# Side-chain changes in a minibinder for a zinc-finger domain-containing protein

The target is a zinc-finger domain-containing protein from Pseudomonadota.

Target sequence: MKQKEFVRLLDTIFAAKGGEEMSCTDYFDSLPRYAELEASGVDAAAALPEVRHHMHQCPECEEVYLGLLALVRAEKAADRG

Starting binder sequence: NKRRIIRIIFALRRLFLWAYRRLRRLPRLSRAEIRRLLRDFLRRAARFVRRRIEESGESDEEVLEAAEEVFEFMDEEIERV

Here is the predicted structure of the unmutated complex.
């Protein structure tokens, strides 16, 4: 396969997937809602499956989420008591 | 590209501000605990951005300036707690 044909194939693959995957920016903007659901005992993955999918595909993105989740859980624990 | 990385940096700033405002409203959390939680988030965000800059091979001055501006802002806000 020639270099130009390979690059064109990659462009086609990425174009076909561009409308269904959320960007890291969209992911981070969705994290407040996701964290609130998870901290409240709601099934966040069921409510926002695109966010859960992004975490599965991006371990670094999940690391940021875990930091946020710790904040929200500390907040809820303080409210109880 | 540099626009994508810059958008990520500012999305992390928005996420930080969301967390910061919520934690500062809670009188039951100590200042030390709020600082600890926010610093942990800041470290995770910094690792994420560093990794993305390294992966891109991007050392553009605009990207580095945006990162410095945003992370310095976050660090200063943590110090105000």
């Amino acid at each position: 396969m020639k270099q130009k044909e390979f690059v064109r194939l990659l462009d086609t693959i990425f174009a076909a997937k561009g409308g269904e995957e959320m960007s890291c920016t969209d992911y981070f903007d969705s994290l407040p809602r996701y964290a609130e659901l998870e901290a409240s005992g709601v099934d966040a993955a069921a409510a926002l499956p695109e966010v859960r999918h992004h975490m599965h595909q991006c371990p670094e993105c999940e690391e940021v989420y875990l930091g946020l989740l710790a904040l929200v859980r500390a907040e809820k624990a303080a409210d109880r008591g | 590209n540099k626009r994508r990385i810059i958008r990520i940096i500012f999305a992390l700033r928005r996420l930080f501000l969301w967390a910061y405002r919520r934690l500062r409203r809670l009188p039951r959390l100590s200042r030390a605990e709020i600082r600890r939680l926010l610093r942990d988030f800041l470290r995770r965000a910094a690792r994420f951005v560093r990794r993305r800059i390294e992966e891109s091979g991007e050392s553009d001055e605009e990207v580095l300036e945006a990162a410095e501006e945003v992370f310095e802002f976050m660090d200063e806000e943590i110090e105000r707690v």

Every structure here, and every gain, loss or lack of effect, is computed rather than measured.

## The nonpolar face

The first mutant has lysine in place of Leu37, a residue of the binder's second helix that rests against target Ala70, Leu71 and Ala74. The change is predicted to make a much looser binder than the baseline, the best design so far, and is dropped. No reliable bound arrangement emerges, perhaps because this nonpolar patch offers a charged amine no partner.

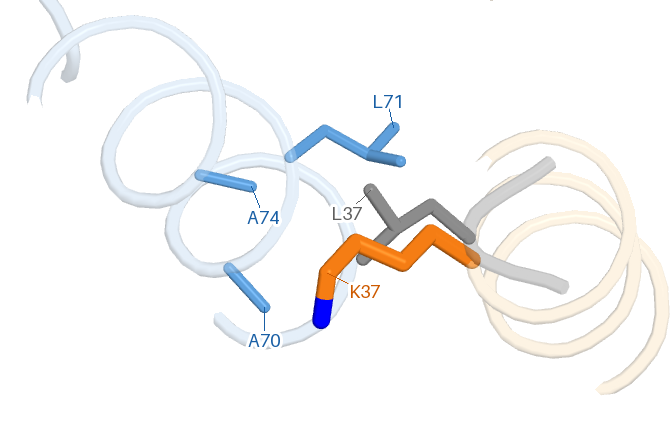
Lysine in place of Leu37 near target Ala70, Leu71 and Ala74, with the old side chain gray, the new one orange and target residues blue. In every panel, a dashed line is a polar contact in that particular model; the text goes by what most predictions agree on, which may be fewer bonds.

The next mutant puts valine in place of Leu15, which reaches from the binder's first helix to target Phe28, Leu31, Pro32 and Leu68. The prediction is a loss of affinity, so leucine stays. Valine retains Phe28 and Leu68 but seems too short to fill the space beside Leu31 and Pro32.

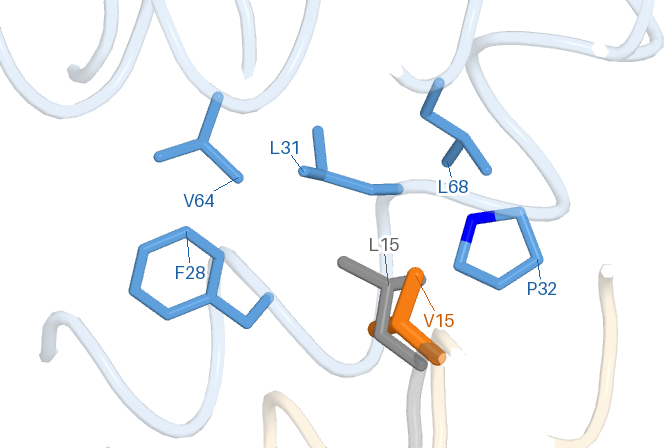
Valine in place of Leu15, with target Phe28, Leu31, Pro32 and Leu68.

Tyrosine in place of Phe48 alters a second-helix ring lying against target Phe28, Glu60, Cys61 and Val64. This mutant is predicted to bind more loosely than the baseline and is set aside. Its contacts are the same and do not explain the loss, though the added hydroxyl may be costly to bury.

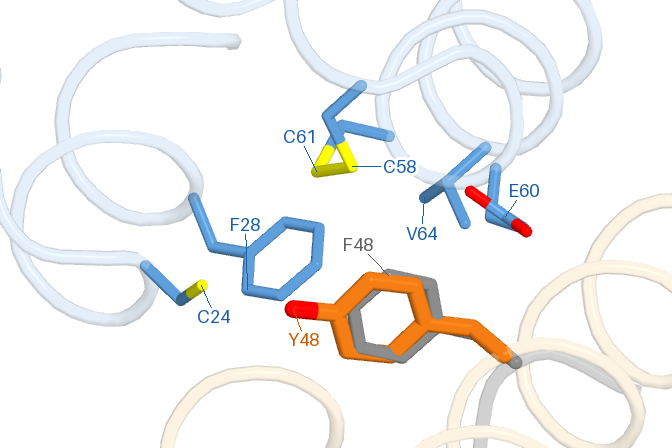
Tyrosine in place of Phe48, with target Phe28, Glu60, Cys61 and Val64.

## The acidic rim and the second helix

One mutant combines asparagine in place of Arg22, glutamine in place of Leu38 and aspartate in place of Glu55. Arg22 forms salt bridges with target Glu36 and Glu75, Leu38 grazes target Leu71, and Glu55 lies near the like-charged target Glu60. The modelled interface becomes much weaker, and none of the changes is kept. Asn22 only brushes Glu75, Gln38 still grazes Leu71, and Asp55 has no lasting contact. The lost bridges are a plausible cause, but are not tested alone.

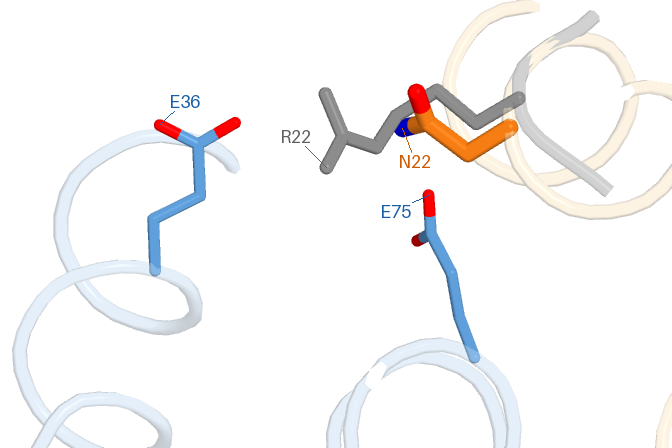
Asparagine in place of Arg22, with target Glu36 and Glu75.

Leucine in place of Phe41 exchanges a second-helix ring that touches target Val64 and Leu71. The binder is predicted to outperform the baseline, and this mutant becomes the new one. Leu41 gives up Val64 but meets Gly67 and Leu68 as well as Leu71. A smaller, branched side chain may settle more closely against the target helix, where glycine leaves room.

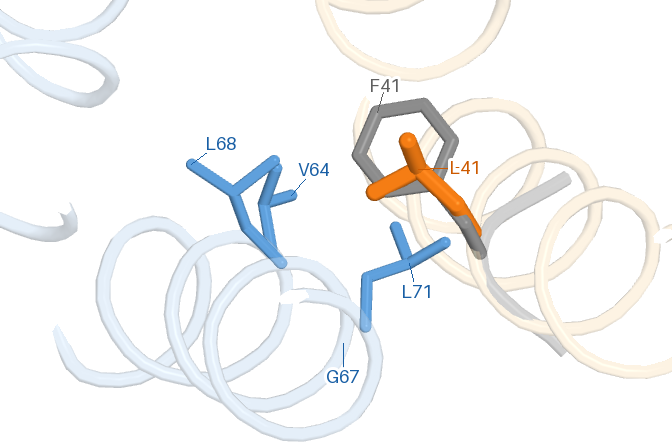
Leucine in place of Phe41, with target Val64, Gly67, Leu68 and Leu71.

Next comes isoleucine in place of Phe48, whose ring now touches target Cys24 along with Phe28, Glu60, Cys61 and Val64. This is expected to make a far looser binder, and phenylalanine is retained. Ile48 misses Cys24, and binder Leu41 loses Gly67 and Leu68. Taken with the tyrosine mutant, this suggests a site suited to a flat, wholly nonpolar ring.

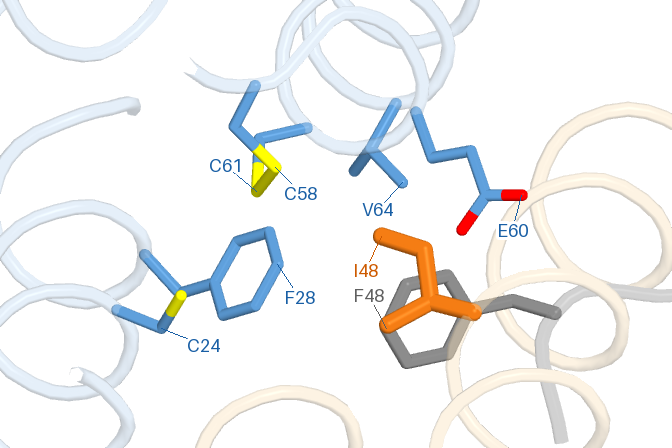
Isoleucine in place of Phe48, with target Cys24, Phe28, Glu60, Cys61 and Val64.

Glutamine in place of Arg52 removes a second-helix charge that only skims target Cys24, Cys58, Glu60 and Cys61. Affinity appears unchanged in the prediction, and the baseline stands. Gln52 makes no lasting contact, so the arginine's light touch probably contributes little.

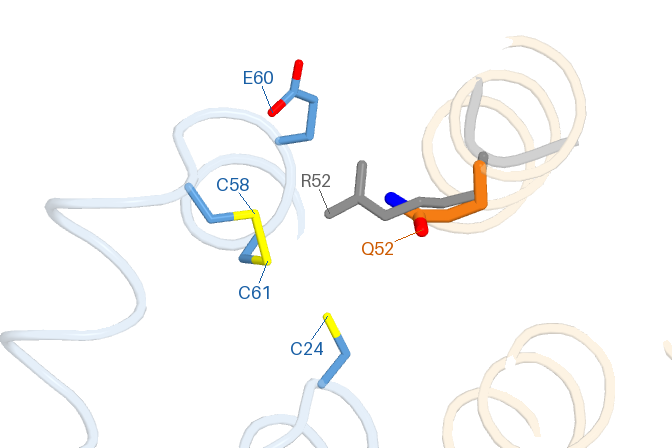
Glutamine in place of Arg52, with target Cys24, Cys58, Glu60 and Cys61.

## Around target Phe28 and Glu63

Another mutant has arginine in place of Leu15, which in this baseline contacts target Leu31, Pro32 and Leu68. It is computed to be much looser than the baseline and is discarded. Arg15 forms a salt bridge with target Asp29 and a hydrogen bond to the Phe28 backbone, but loses Leu31, as valine did. New polar bonds apparently cannot repay the cost of putting a charge in a leucine-sized nonpolar space.

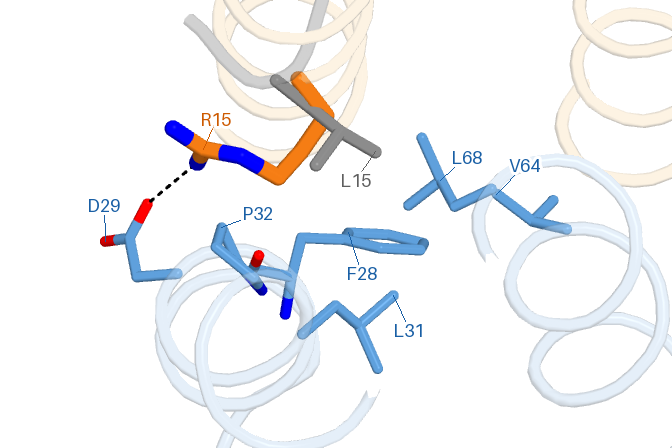
Arginine in place of Leu15, with target Phe28, Asp29, Leu31, Pro32 and Leu68.

Valine in place of Leu12 shortens a first-helix side chain resting on target Phe28. The computed interface is neither stronger nor weaker, and the change is not adopted. Val12 still reaches Phe28. Binder Leu15 gains contact with that ring while Ile8 and Ala11 lose it, which may roughly balance.

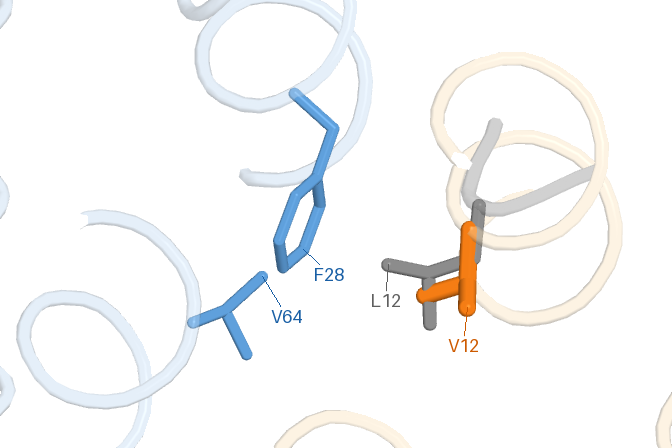
Valine in place of Leu12, with target Phe28 and Val64.

Consider phenylalanine in place of Arg44. This second-helix arginine engages target Glu63 through both a salt bridge and a backbone hydrogen bond, and lies along Leu66 and Gly67. The mutant is predicted to fall far short of the baseline, which stays. The ring touches Glu63, Val64 and Gly67 but can form neither polar bond, a likely source of the loss.

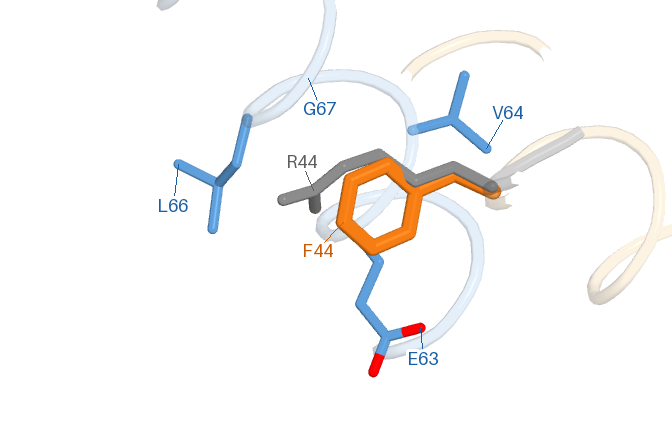
Phenylalanine in place of Arg44, with target Glu63, Val64, Leu66 and Gly67.

The following mutant carries valine in place of Leu15, phenylalanine in place of Trp18 and lysine in place of Arg44. Leu15 and Arg44 start with the contacts just described, while Trp18, on the first helix, spans target Pro32, Glu36, Leu68 and Val72. Together the changes are expected to loosen binding greatly, and all are dropped. Val15 touches only Phe28, Phe18 misses Val72, and Lys44 loses both polar bonds to Glu63. Each keeps its chemical class but has less reach, so the losses may add up.

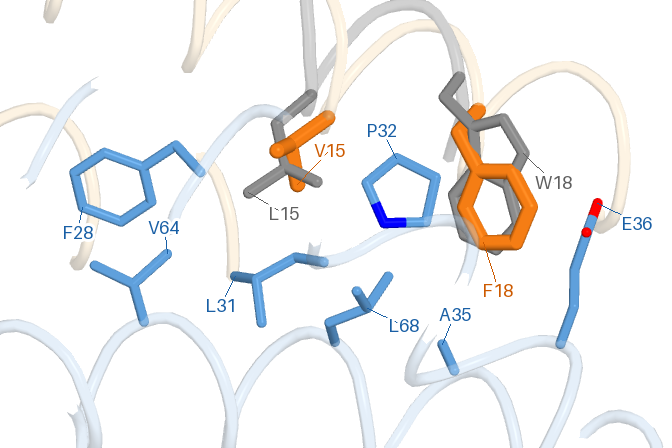
Phenylalanine in place of Trp18 and valine in place of Leu15, with target Phe28, Leu31, Pro32, Glu36 and Leu68.

## The periphery

Alanine in place of Ile8 comes with arginine in place of Pro27 and glycine in place of Arg28. Ile8, on the first helix, touches target Cys24 and Phe28. In the binder's loop, Pro27 has no lasting contact, while Arg28 meets target Ala78 and hydrogen-bonds to the Gly81 backbone. The prediction is a gain in affinity, and all three changes enter the baseline. The Ala8 backbone hydrogen-bonds to target Thr25, and binder Leu12 gains target Val64. Arg27 stays clear of the target, and Gly28 only brushes Ala78. A closer-seated helix or a more flexible loop could be responsible.

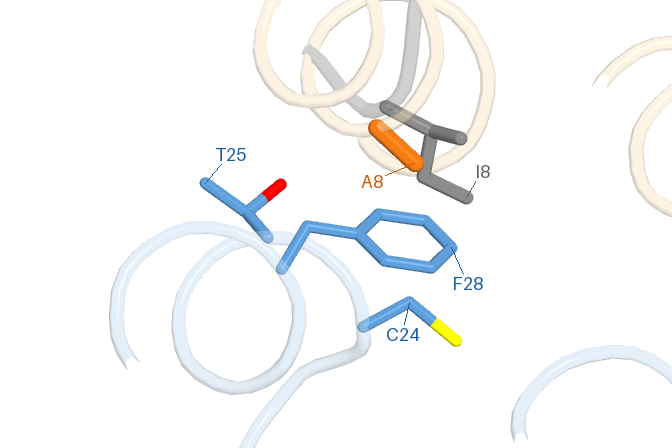
Alanine in place of Ile8, with target Cys24, Thr25 and Phe28.

The next combination is glutamate in place of Arg14, valine in place of Leu29 and glutamate in place of Arg52. Arg14, on the first helix, pairs with target Asp29, the loop's Leu29 rests on target Ala78, and Arg52 skims the region around target Glu60. Predicted binding is far looser, and the baseline holds. Neither glutamate makes a lasting contact, and Val29 scarcely reaches Ala78. Repulsion from the acidic target is plausible, though no one change can be blamed.

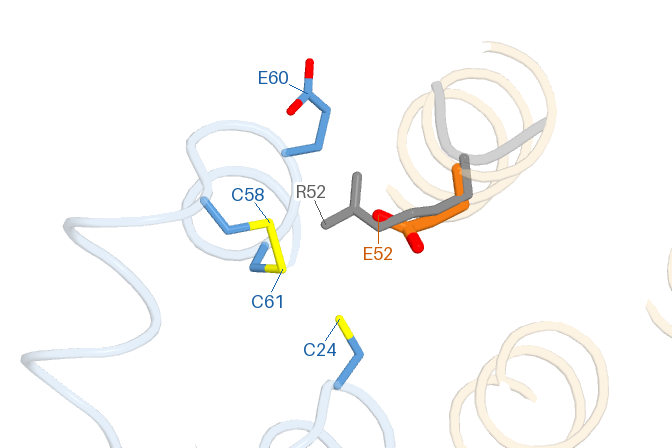
Glutamate in place of Arg52, with target Cys24, Cys58, Glu60 and Cys61.

Aspartate in place of Glu72 alters a residue of the binder's third helix with no lasting target contact. The modelled interface keeps about the same strength, and glutamate stays. Asp72 has the same charge and also lies away from the target, which probably explains the indifference.

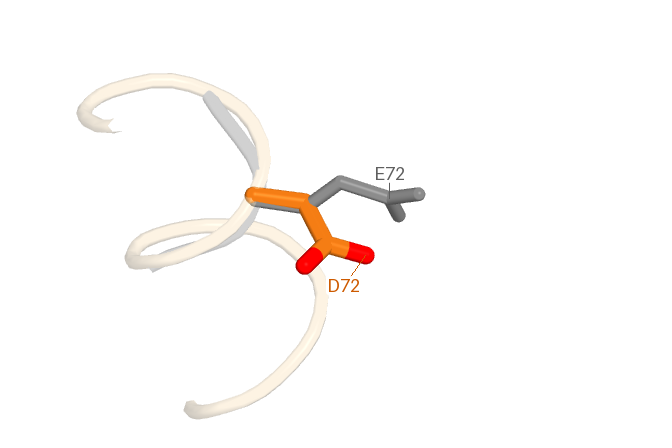
Aspartate in place of Glu72, with no target residue close enough to draw.

## The paired helices and their loop

This mutant has leucine in place of Trp18, isoleucine in place of Leu38 and tyrosine in place of Arg44. Trp18 covers target Pro32, Glu36, Leu68 and Val72, Leu38 grazes target Leu71, and Arg44 hydrogen-bonds to the target's Glu63 backbone. The binder is expected to underperform the baseline badly and is dropped. No dependable complex is modelled, so contacts offer no explanation, although an aromatic ring at position 44 has already fared poorly alone.

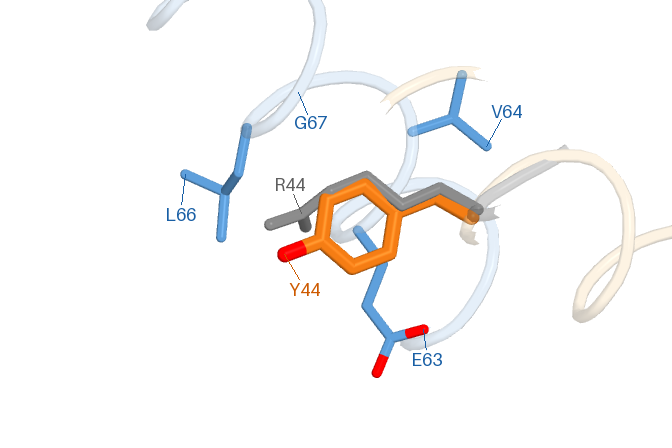
Tyrosine in place of Arg44, with target Glu63, Val64, Leu66 and Gly67.

Glutamine in place of Ala11 is joined by arginine in place of Leu38 and tyrosine in place of Phe48. Ala11, on the first helix, sits against target Thr25 and Phe28, Leu38 grazes target Leu71, and Phe48 contacts target Cys24, Phe28, Glu60 and Cys61. The set is predicted to make a much looser binder and is not kept. Gln11 extends to target Asp29, while binder Arg14 loses its bridge to that residue, suggesting crowding. Arg38 has no lasting contact. Tyr48 keeps the ring's contacts, but was unfavorable alone.

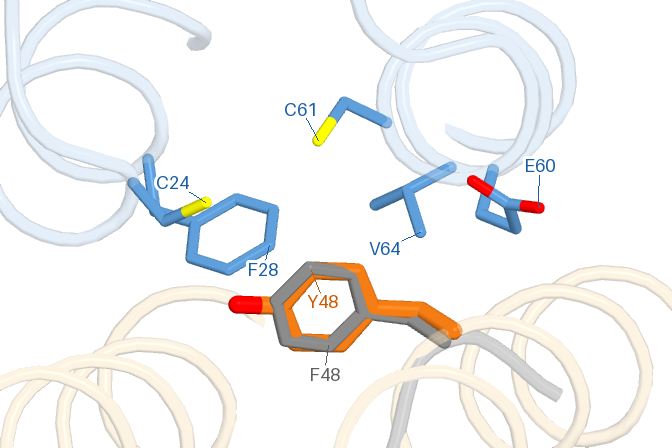
Tyrosine in place of Phe48, with target Cys24, Phe28, Glu60 and Cys61.

Another set comprises serine in place of Arg14, lysine in place of Arg22 and phenylalanine in place of Leu29. The arginines bridge to target Asp29 and to Glu36 and Glu75, respectively, and Leu29 touches target Ala78. The prediction is a loss of affinity, leaving the baseline unchanged. Lys22 preserves both bridges and Phe29 adds target Ala74, but Ser14 loses Asp29. That missing bridge is a reasonable, though unisolated, suspect.

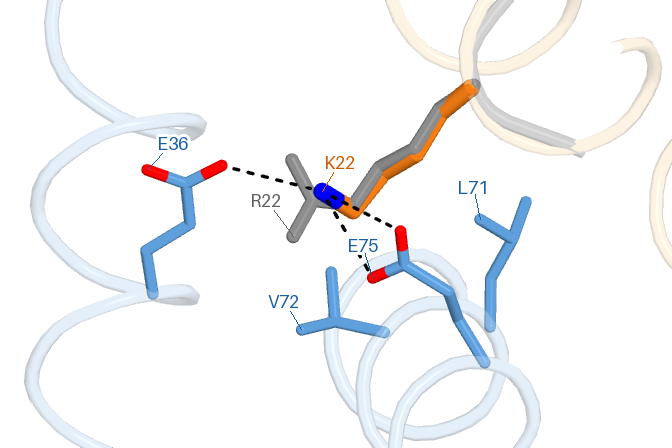
Lysine in place of Arg22, with target Glu36, Leu71, Val72 and Glu75.

Serine in place of Leu26 alters a loop residue lying against target Glu75. The mutant is computed to be tighter than the baseline and replaces it. Ser26 hydrogen-bonds to target Asp79, while binder Leu23 and Leu29 gain Glu75 and Arg22 gains target Val72. A small hydroxyl seems to suit this acidic edge and may let its neighbors approach.

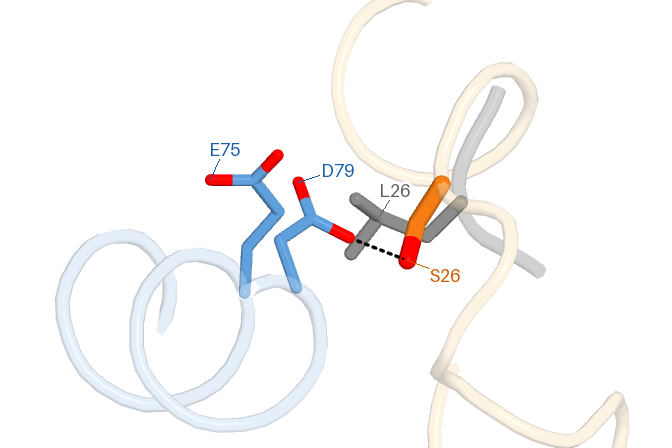
Serine in place of Leu26, with target Glu75 and Asp79.

A further mutant has isoleucine in place of Leu23, tryptophan in place of Leu29 and asparagine in place of Arg44. Leu23, on the first helix, touches target Leu71 and Glu75, and Leu29 touches Glu75 and Ala78. Arg44 hydrogen-bonds to the target's Glu63 backbone and lies along Val64 and Gly67. The computed interface becomes much weaker, and the set is dropped. Ile23 keeps its contacts, Trp29 trades Glu75 for Ala74 and a hydrogen bond to its backbone, and Asn44 keeps the Glu63 hydrogen bond but loses Gly67. Arginine's length and charge may matter beyond that bond, though these shifts do not settle the cause.

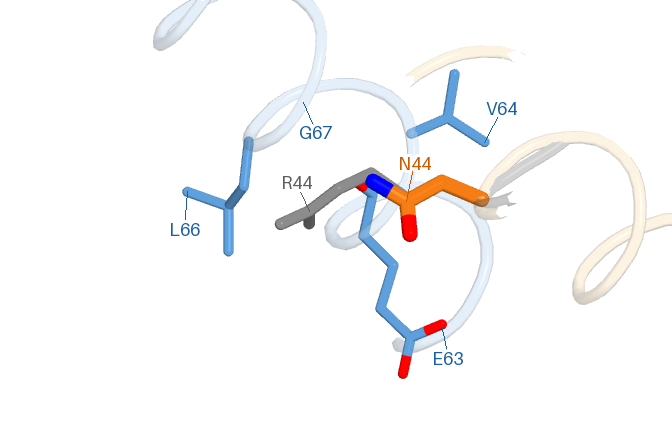
Asparagine in place of Arg44, with target Glu63, Val64, Leu66 and Gly67.

## The interface as a whole

The best design carries Ala8, Ser26, Arg27, Gly28 and Leu41. Its interface is modelled confidently, and it is predicted to bind far better than the starting design.

Final binder sequence: NKRRIIRAIFALRRLFLWAYRRLRRSRGLSRAEIRRLLRDLLRRAARFVRRRIEESGESDEEVLEAAEEVFEFMDEEIERV

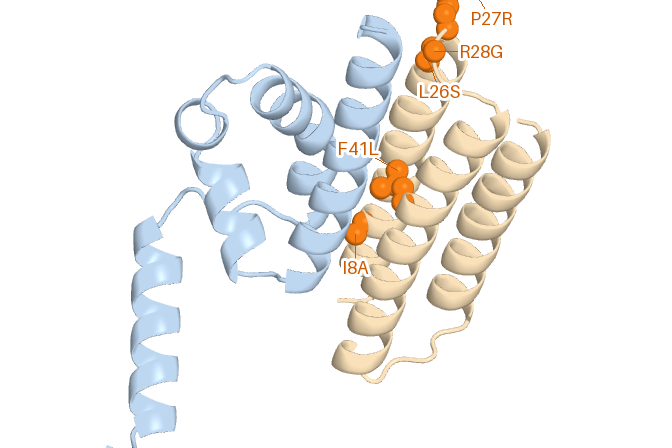
The final complex, with the target pale blue, the binder pale orange and side chains that differ from the start as orange spheres.

The predictions favor closely fitted nonpolar side chains at the center: leucine at binder positions 15, 37 and 41, facing the target surface from Leu31 to Leu68 and Leu71, and phenylalanine at 48, beside target Phe28 and Cys61. Trp18 appears to belong with them, although it is changed only in combinations. Position 12 tolerates valine.

Around the acidic rim, they favor arginine at binder position 44 by target Glu63 and serine at 26 by target Asp79. Less directly, they support positive charges at 14 and 22, facing target Asp29, Glu36 and Glu75. They disfavor charge at 15 or 37, a shorter side chain at 15, tyrosine or isoleucine at 48, and an aromatic ring at 44.